Client: The target is a KilA-N DNA-binding domain-containing protein from Gammaproteobacteria.

Target sequence: MPAVEPILFAGVETLSLRQLDELNKLPKGTSFRWFKACVDQLHEGRDYHYLPADEQAEFIEQLKRAGQVYATSRHLVLLTRSGYQQMRSRSQG

Starting nanobody, numbered sequentially along the chain: QLQLVESGGGLVQAGGSMRLSCAASRNINHYIVGWHRQAPGKQRELVAKIFVTRTSYADSVKGRFTISRDNTKNTVYLQMNSLKVEDTAVYYCAAEDLLGEPDYWGQGTQVTVSS

Predicted complex (target, then binder):
């Protein structure tokens, strides 16, 4: 089984919502549900990077071709280590 | 289903100001919410969008329009200052998801700028 390769963005290692679902053996969309539940408490730059389609179209397509993000993704958020830790702690209830 | 209702449009003199509101039927904090406009005989164009706190604007409105949101009211605003006749259009609110959920659109509100 191939290891999940982090996505380098803005000089840091990040993981996509797909990669987080796969690493944690969760159904598709689980990490997105967690992100939605706490997005108001996360800080762009510290916890995630937002990649809108109109600014990042080529990069998003590259990631789709590599299977690193869901094919249905239109815009991306890429989680930093801090962002993932916050999402996990809040999902525990 | 997410429902979006625009309000605040009407007639205004050039140089004036107007604020549009887009009220959502439920929490929209995780959507990319945008204002689009369509003038007669022209294609619909994106004017401004907001995701969480991140905003962006079309060049034609930078410095004049400000998008903002009030999470307690599930409402996104477009403050339009220094209005020009060229800003005359129907303005639509739209919300789109990160993962390809279909877009939700309001019915539009007319803005007419008279000289």
């Amino acid at each position: 089984m191939p290891a999940v390769e982090p996505i380098l963005f803005a000089g840091v290692e990040t993981l996509s919502l797909r990669q987080l679902d796969e690493l944690n053996k969760l159904p598709k969309g689980t990490s997105f549900r967690w992100f939605k539940a706490c997005v108001d408490q996360l800080h762009e730059g510290r916890d995630y990077h937002y990649l809108p389609a109109d600014e990042q179209a080529e990069f998003i397509e590259q990631l789709k071709r590599a299977g690193q993000v869901y094919a249905t993704s239109r815009h991306l958020v890429l989680l930093t280590r801090s962002g993932y830790q916050q999402m996990r702690s809040r999902s525990q209830g | 289903q997410l429902q979006l209702v625009e309000s605040g449009g009407g007639l205004v003199q050039a140089g004036g100001s107007m604020r549009l509101s887009c009220a959502a039927s439920r929490n929209i904090n995780h959507y990319i919410v945008g204002w689009h406009r369509q003038a007669p005989g022209k294609q619909r164009e994106l004017v401004a969008k907001i995701f969480v706190t991140r905003t962006s604007y079309a060049d034609s409105v930078k410095g004049r329009f400000t998008i903002s949101r009030d999470n307690t009211k599930n409402t996104v605003y477009l403050q339009m200052n220094s209005l020009k006749v060229e800003d005359t259009a129907v303005y639509y609110c739209a919300a789109e998801d990160l993962l390809g959920e279909p877009d939700y659109w309001g019915q539009g509100t007319q803005v007419t700028v008279s000289s």

Consultant: All the structures and binding effects here are computed predictions that experiments would have to confirm.

Client: With glutamate in place of the binder's Gly100, does it lose or gain affinity?

Consultant: Neither, by prediction, so the starting sequence remains the working design. Gly100, in CDR3, forms a backbone hydrogen bond with target Thr72. Glutamate finds no lasting contact, and binder Leu99 also loses its bond to Thr72, which suggests these bonds are dispensable.

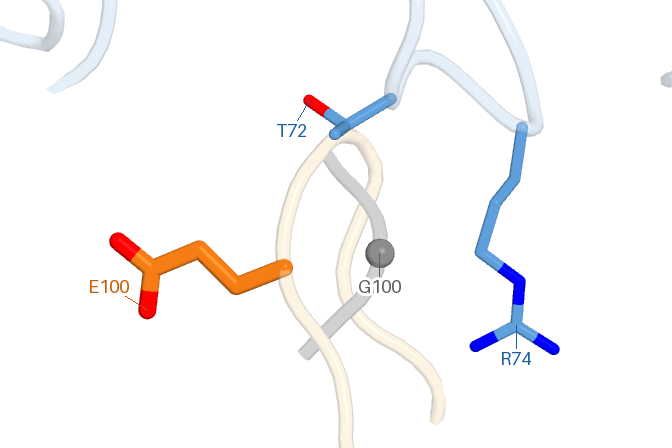
Glutamate in place of Gly100 near target Thr72 and Arg74, with the old residue gray, the new one orange and the target blue. These views use one predicted model apiece and draw its polar contacts as dashes; the text counts only contacts that most of the models share.

Client: Does lysine in place of Leu98 improve recognition of the target?

Consultant: No, predicted recognition worsens sharply. This CDR3 leucine rests against target Phe32, His75 and Val77, while its backbone pairs with Arg74 and His75. The variant has no reliable bound arrangement, probably because a charge suits that largely nonpolar patch poorly.

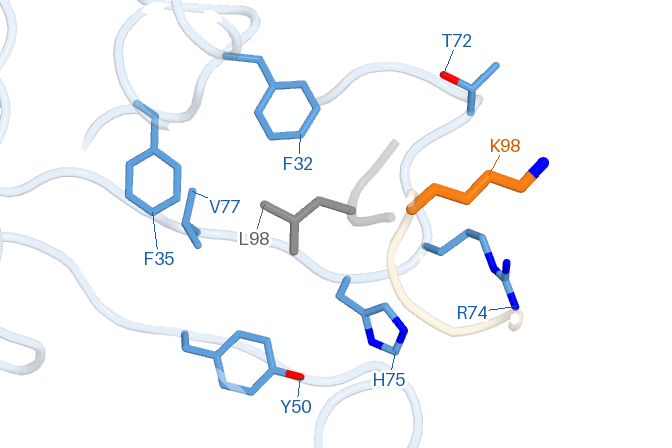
Lysine in place of Leu98, overlaid on the working design's pose beside target Phe32, His75 and Val77.

Client: Are tyrosine in place of Lys49 and tryptophan in place of Leu98 likely to strengthen binding?

Consultant: No, they are expected to weaken it greatly, and the binder cannot be placed with confidence. Tyrosine lacks the charge for the salt bridge from Lys49, in CDR2, to target Asp54, and tryptophan may be too bulky for leucine's site. Either could be responsible.

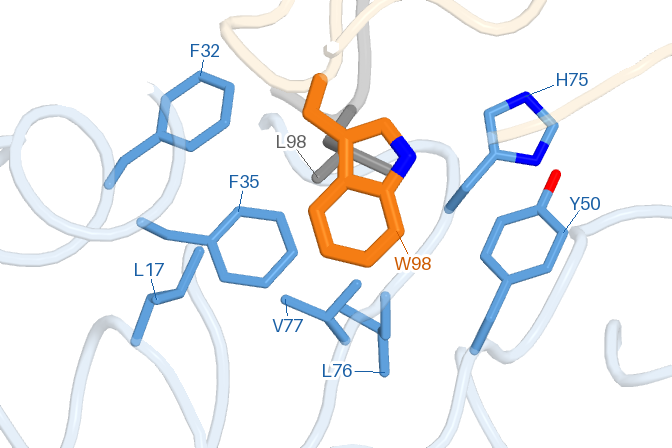
Tryptophan in place of Leu98, overlaid on the working design's pose among target Phe32, Phe35, His75 and Val77.

Client: With proline in place of Val52 and serine in place of Leu99, does the binder hold on as well as before?

Consultant: Yes, about as well in the prediction, so the working design stays unchanged. Proline, like valine, only grazes target Val39 and Tyr48. Serine gives up leucine's packing against target Phe32 and Ser73 and its bond to Thr72, while binder Leu98 gains contact with target Phe35, perhaps compensating.

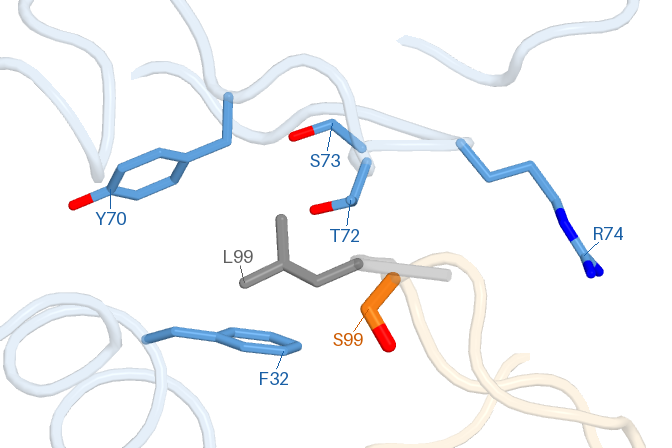
Serine in place of Leu99, near target Phe32, Thr72, Ser73 and Arg74.

Client: How would isoleucine in place of Val52 and serine in place of Glu96 change the interaction?

Consultant: They would weaken it severely, as modelled, leaving no dependable pose. Glu96, in CDR3, forms a salt bridge with target Arg74 and a hydrogen bond with His75. A short, neutral serine plausibly cannot replace it, though this step doesn't separate the edits.

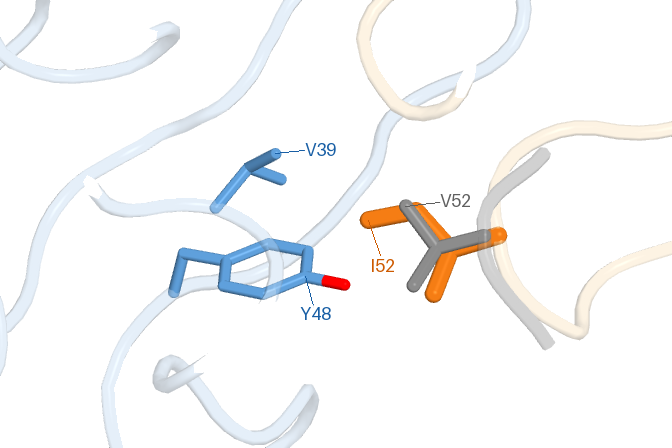
Isoleucine in place of Val52, near target Val39 and Tyr48.

Client: Lysine in place of Gly100: keep or toss?

Consultant: Keep; predicted binding improves, and this becomes the working design. Lysine retains the backbone bond to target Thr72 and adds packing against it. Binder Leu99 moves its backbone bond from target Thr72 to Arg74 and leaves Ser73. The gains apparently outweigh the like charge of target Lys64 nearby.

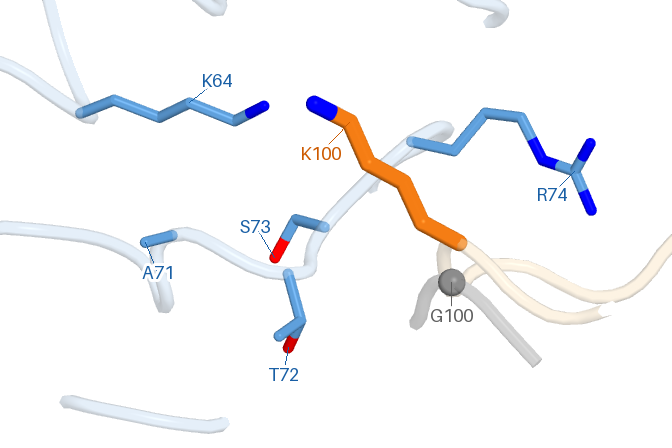
Lysine in place of Gly100, near target Lys64, Thr72 and Arg74.

Client: Do proline in place of Ile32 and isoleucine in place of Leu98 raise or lower affinity?

Consultant: Computed affinity falls a long way. In CDR1, proline keeps contact with target Tyr50 but loses His75. Binder residues 98 and 51 both lose target Val77, and binder Asp97 and Leu99 lose backbone bonds to target Arg74. The changed shapes seem to disturb neighboring contacts too.

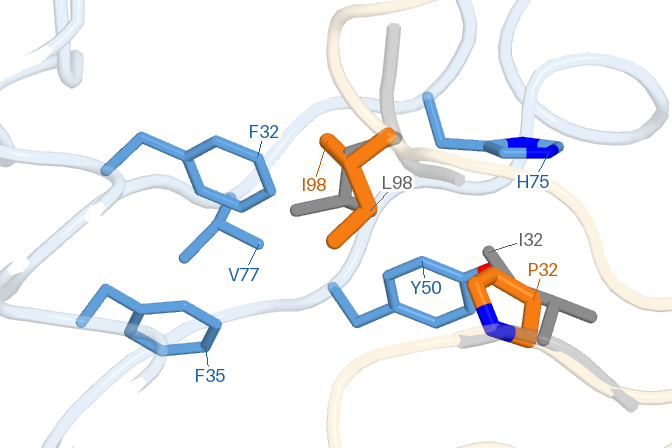
Proline in place of Ile32 and isoleucine in place of Leu98, with target Phe32, Tyr50, His75 and Val77.

Client: Does tyrosine in place of Asn29 give better recognition?

Consultant: No, modelled recognition is far worse. Asn29, in CDR1, hydrogen-bonds to target Asp40. Tyrosine lies against target Val39 and Asp40 without that bond, so it may cover the carboxylate without satisfying it.

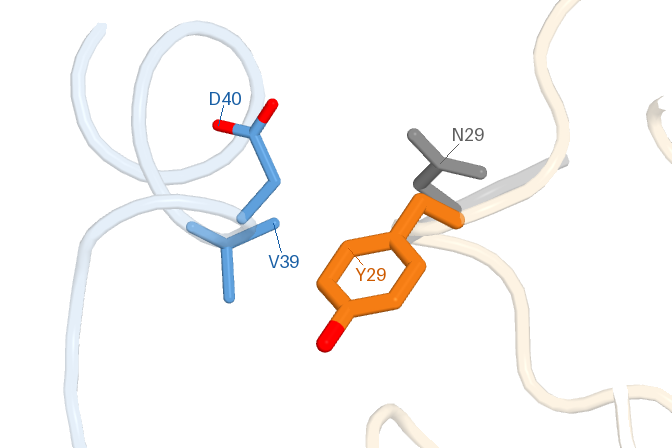
Tyrosine in place of Asn29, beside target Val39 and Asp40.

Client: Is binding likely to strengthen with phenylalanine in place of Asn29 and threonine in place of Phe51?

Consultant: No, it is predicted to weaken greatly, with no trustworthy pose. Phenylalanine's side chain cannot hydrogen-bond to target Asp40, and threonine removes the CDR2 ring that sits against target Phe35, Tyr50 and Val77. Both losses could matter.

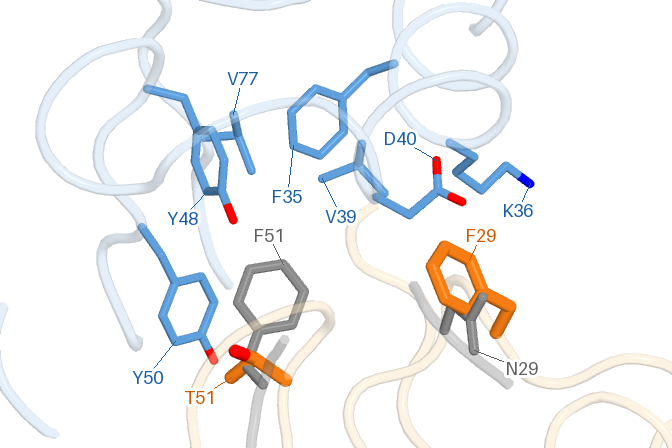
Phenylalanine in place of Asn29 and threonine in place of Phe51, with target Phe35, Asp40, Tyr50 and Val77.

Client: Does the binder hold on as well with isoleucine in place of Val33 and leucine in place of Val52?

Consultant: No, its predicted hold is much poorer and its placement uncertain. Binder Val33 has no steady target contact and Val52 only brushes the surface, so the contacts don't explain this.

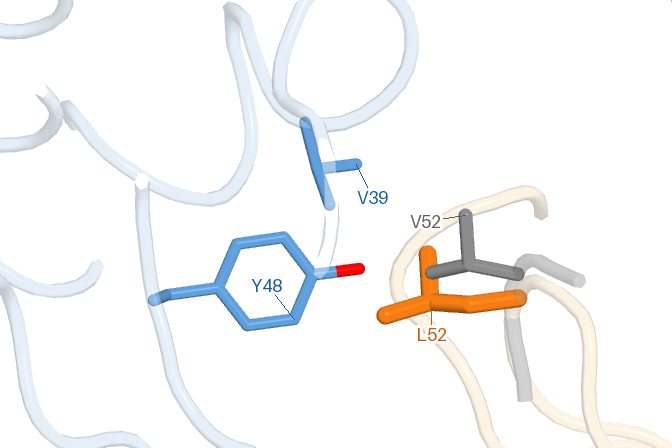
Leucine in place of Val52, near target Val39 and Tyr48.

Client: What would glycine in place of Glu96 and isoleucine in place of Leu98 do to the interaction?

Consultant: They are expected to weaken it drastically, and no convincing complex emerges. Glycine removes the side chain that engages target Arg74 and His75, while isoleucine branches closer to the backbone and may fit leucine's site poorly.

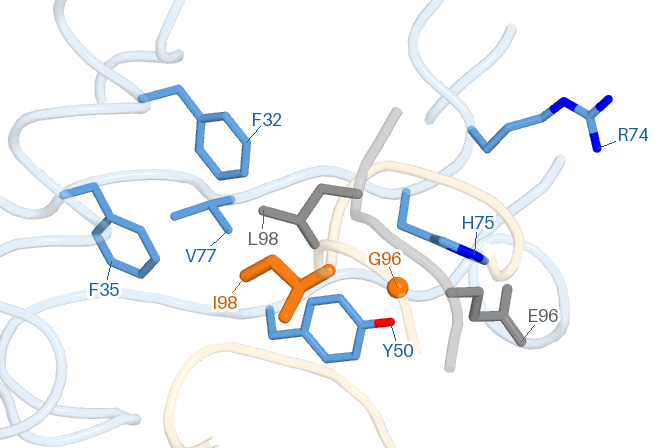
Glycine in place of Glu96 and isoleucine in place of Leu98, with target Phe32, Arg74, His75 and Val77.

Client: Tryptophan in place of Phe51: keep or toss?

Consultant: Toss; computed binding is far worse, without a settled pose. Phenylalanine fits against target Phe35, Tyr50 and Val77, and the larger double ring probably overcrowds that space.

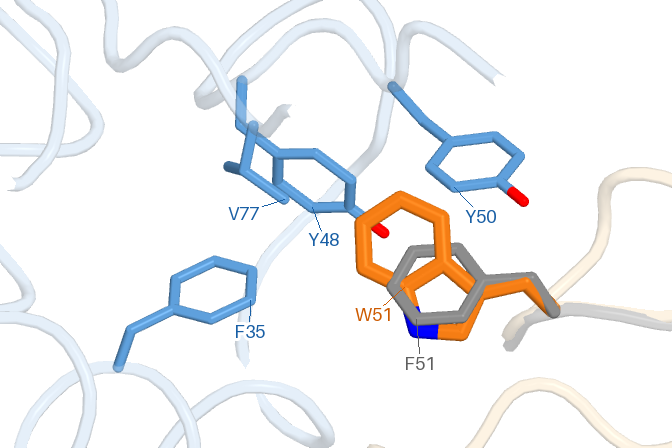
Tryptophan in place of Phe51, among target Phe35, Tyr48, Tyr50 and Val77.

Client: Does the binder gain or lose affinity with asparagine in place of His30?

Consultant: It loses a great deal of predicted affinity. Both residues lie against target Lys36 from CDR1, so the contacts offer no clear reason.

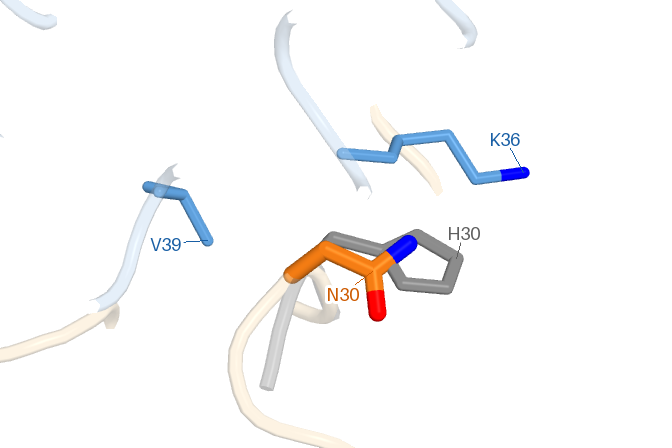
Asparagine in place of His30, near target Lys36 and Val39.

Client: Does glutamate in place of His30 improve recognition?

Consultant: No, predicted recognition drops steeply. Glutamate touches target Lys36 but forms no salt bridge despite the opposite charge. Taken with the asparagine result, this suggests histidine's ring matters.

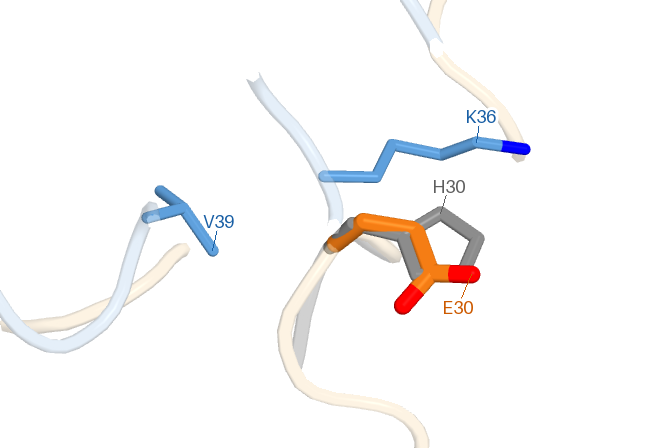
Glutamate in place of His30, near target Lys36 and Val39.

Client: Are leucine in place of Lys49 and isoleucine in place of Leu98 likely to tighten binding?

Consultant: No, modelled binding is much weaker, and the pose is unreliable. Leucine cannot form the salt bridge to target Asp54. Every variant with isoleucine at binder position 98 has fared badly, but always alongside another edit, so its share is unclear.

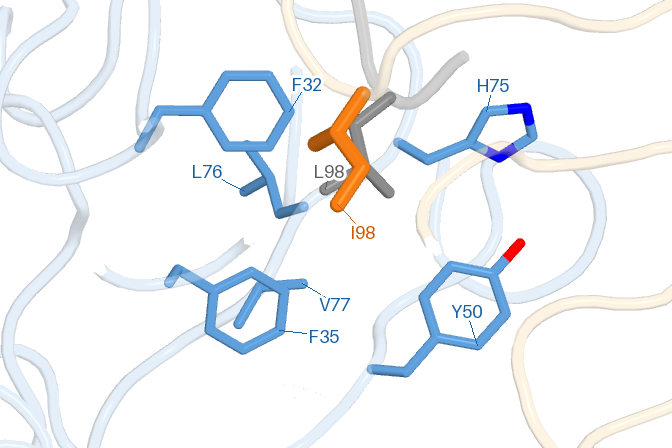
Isoleucine in place of Leu98, among target Phe32, Phe35, His75 and Val77.

Client: With lysine in place of Asn29 and serine in place of Leu99, does it still hold on as well?

Consultant: Yes, and even better by prediction, so both enter the working design. Lysine forms a salt bridge with target Asp40 and a hydrogen bond to the Ala37 backbone. Serine loses contact with target Phe32 but keeps the backbone bond to Arg74. The charge pairing is a plausible cause, though neither edit appears alone.

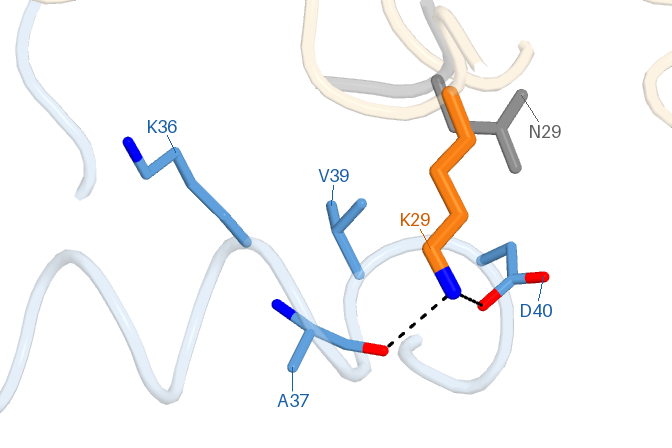
Lysine in place of Asn29, beside target Ala37 and Asp40.

Client: How would arginine in place of Lys49 and methionine in place of Phe51 affect the interaction?

Consultant: The prediction is a large weakening, with no well-defined complex. Arginine keeps the charge that pairs with target Asp54 but changes its geometry. Flexible methionine may be a poor substitute for a flat ring against target Phe35, Tyr48, Tyr50 and Val77.

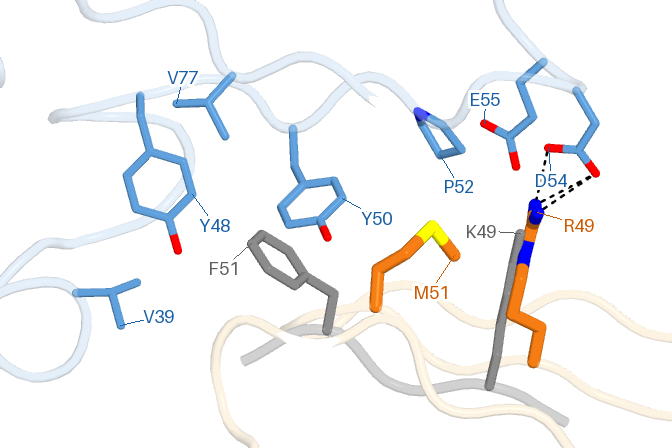
Arginine in place of Lys49 and methionine in place of Phe51, with target Tyr48, Tyr50, Asp54 and Val77.

Client: Tyrosine in place of Phe51 with arginine in place of Thr53: keep or toss?

Consultant: Keep; computed binding improves, and the working design takes both. Tyrosine stays against target Tyr50 and Val77 but loses Phe35 and Tyr48. Where threonine had no stable contact, arginine hydrogen-bonds to the backbone of target Asp40 and Leu42, and binder Val52 now settles against target Val39. Arginine's reach may explain the gain, but this step doesn't isolate it.

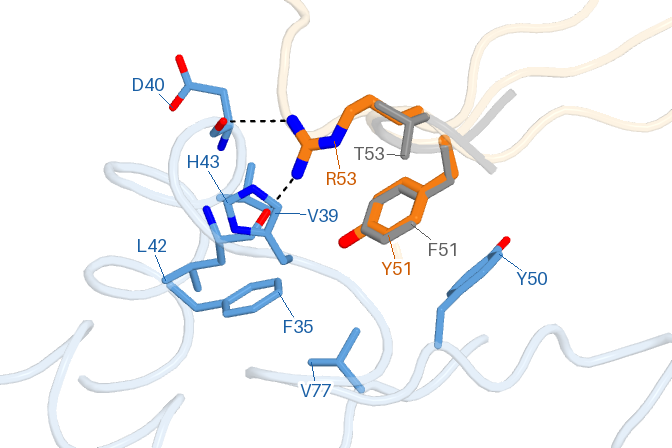
Tyrosine in place of Phe51 and arginine in place of Thr53, with target Asp40, Leu42, Tyr50 and Val77.

Client: Is affinity gained or lost with asparagine in place of His30 and valine in place of Ile32?

Consultant: Predicted affinity falls, so neither is kept. Asparagine still meets target Lys36, and valine touches target Tyr50 as well as His75, but binder Lys100 loses its packing against target Arg74. Asparagine was harmful alone earlier, making it the likelier cause.

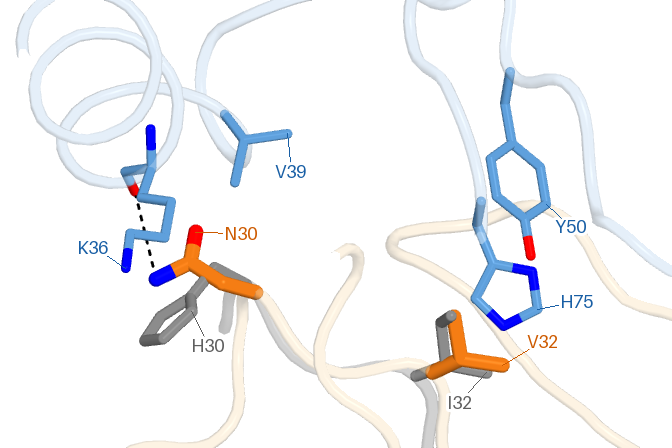
Asparagine in place of His30 and valine in place of Ile32, with target Lys36, Tyr50 and His75.

Client: Which design comes out best overall?

Consultant: The one carrying Lys29, Tyr51, Arg53, Ser99 and Lys100. It is predicted to bind far better than the start, with a confidently modelled interface.

Its sequence: QLQLVESGGGLVQAGGSMRLSCAASRNIKHYIVGWHRQAPGKQRELVAKIYVRRTSYADSVKGRFTISRDNTKNTVYLQMNSLKVEDTAVYYCAAEDLSKEPDYWGQGTQVTVSS

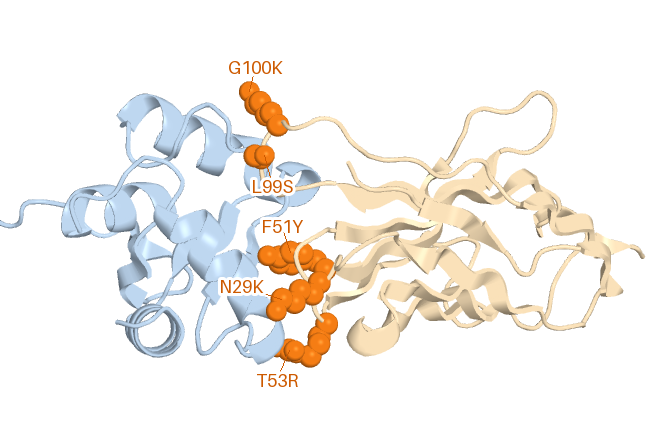
The whole final complex, with the target pale blue, the binder pale orange and side chains that differ from the start as orange spheres.

Client: What does this target want from a binder?

Consultant: The predictions favor a closely fitted nonpolar center: leucine at binder position 98 against target Phe32, His75 and Val77, and phenylalanine or tyrosine at 51 against target Tyr50 and Val77.

Around it, they favor complementary charges. Binder Lys29, Lys49 and Arg54 meet the target's acidic Asp40, Asp54, Glu44 and Glu55, while binder Glu96 and Asp103 pair with target Arg74. The target's backbone offers hydrogen bonds too, reached by long donors at binder positions 29 and 53 and by the CDR3 backbone. Histidine is preferred at 30 and lysine at 100, while 99 tolerates serine.

They argue against lysine at 98, tryptophan at 51 and an aromatic ring at 29. With less certainty, because those edits come in pairs, they also discourage reshaping binder Leu98, removing the ring at 51, enlarging Val52, or replacing Ile32, Lys49 or Glu96.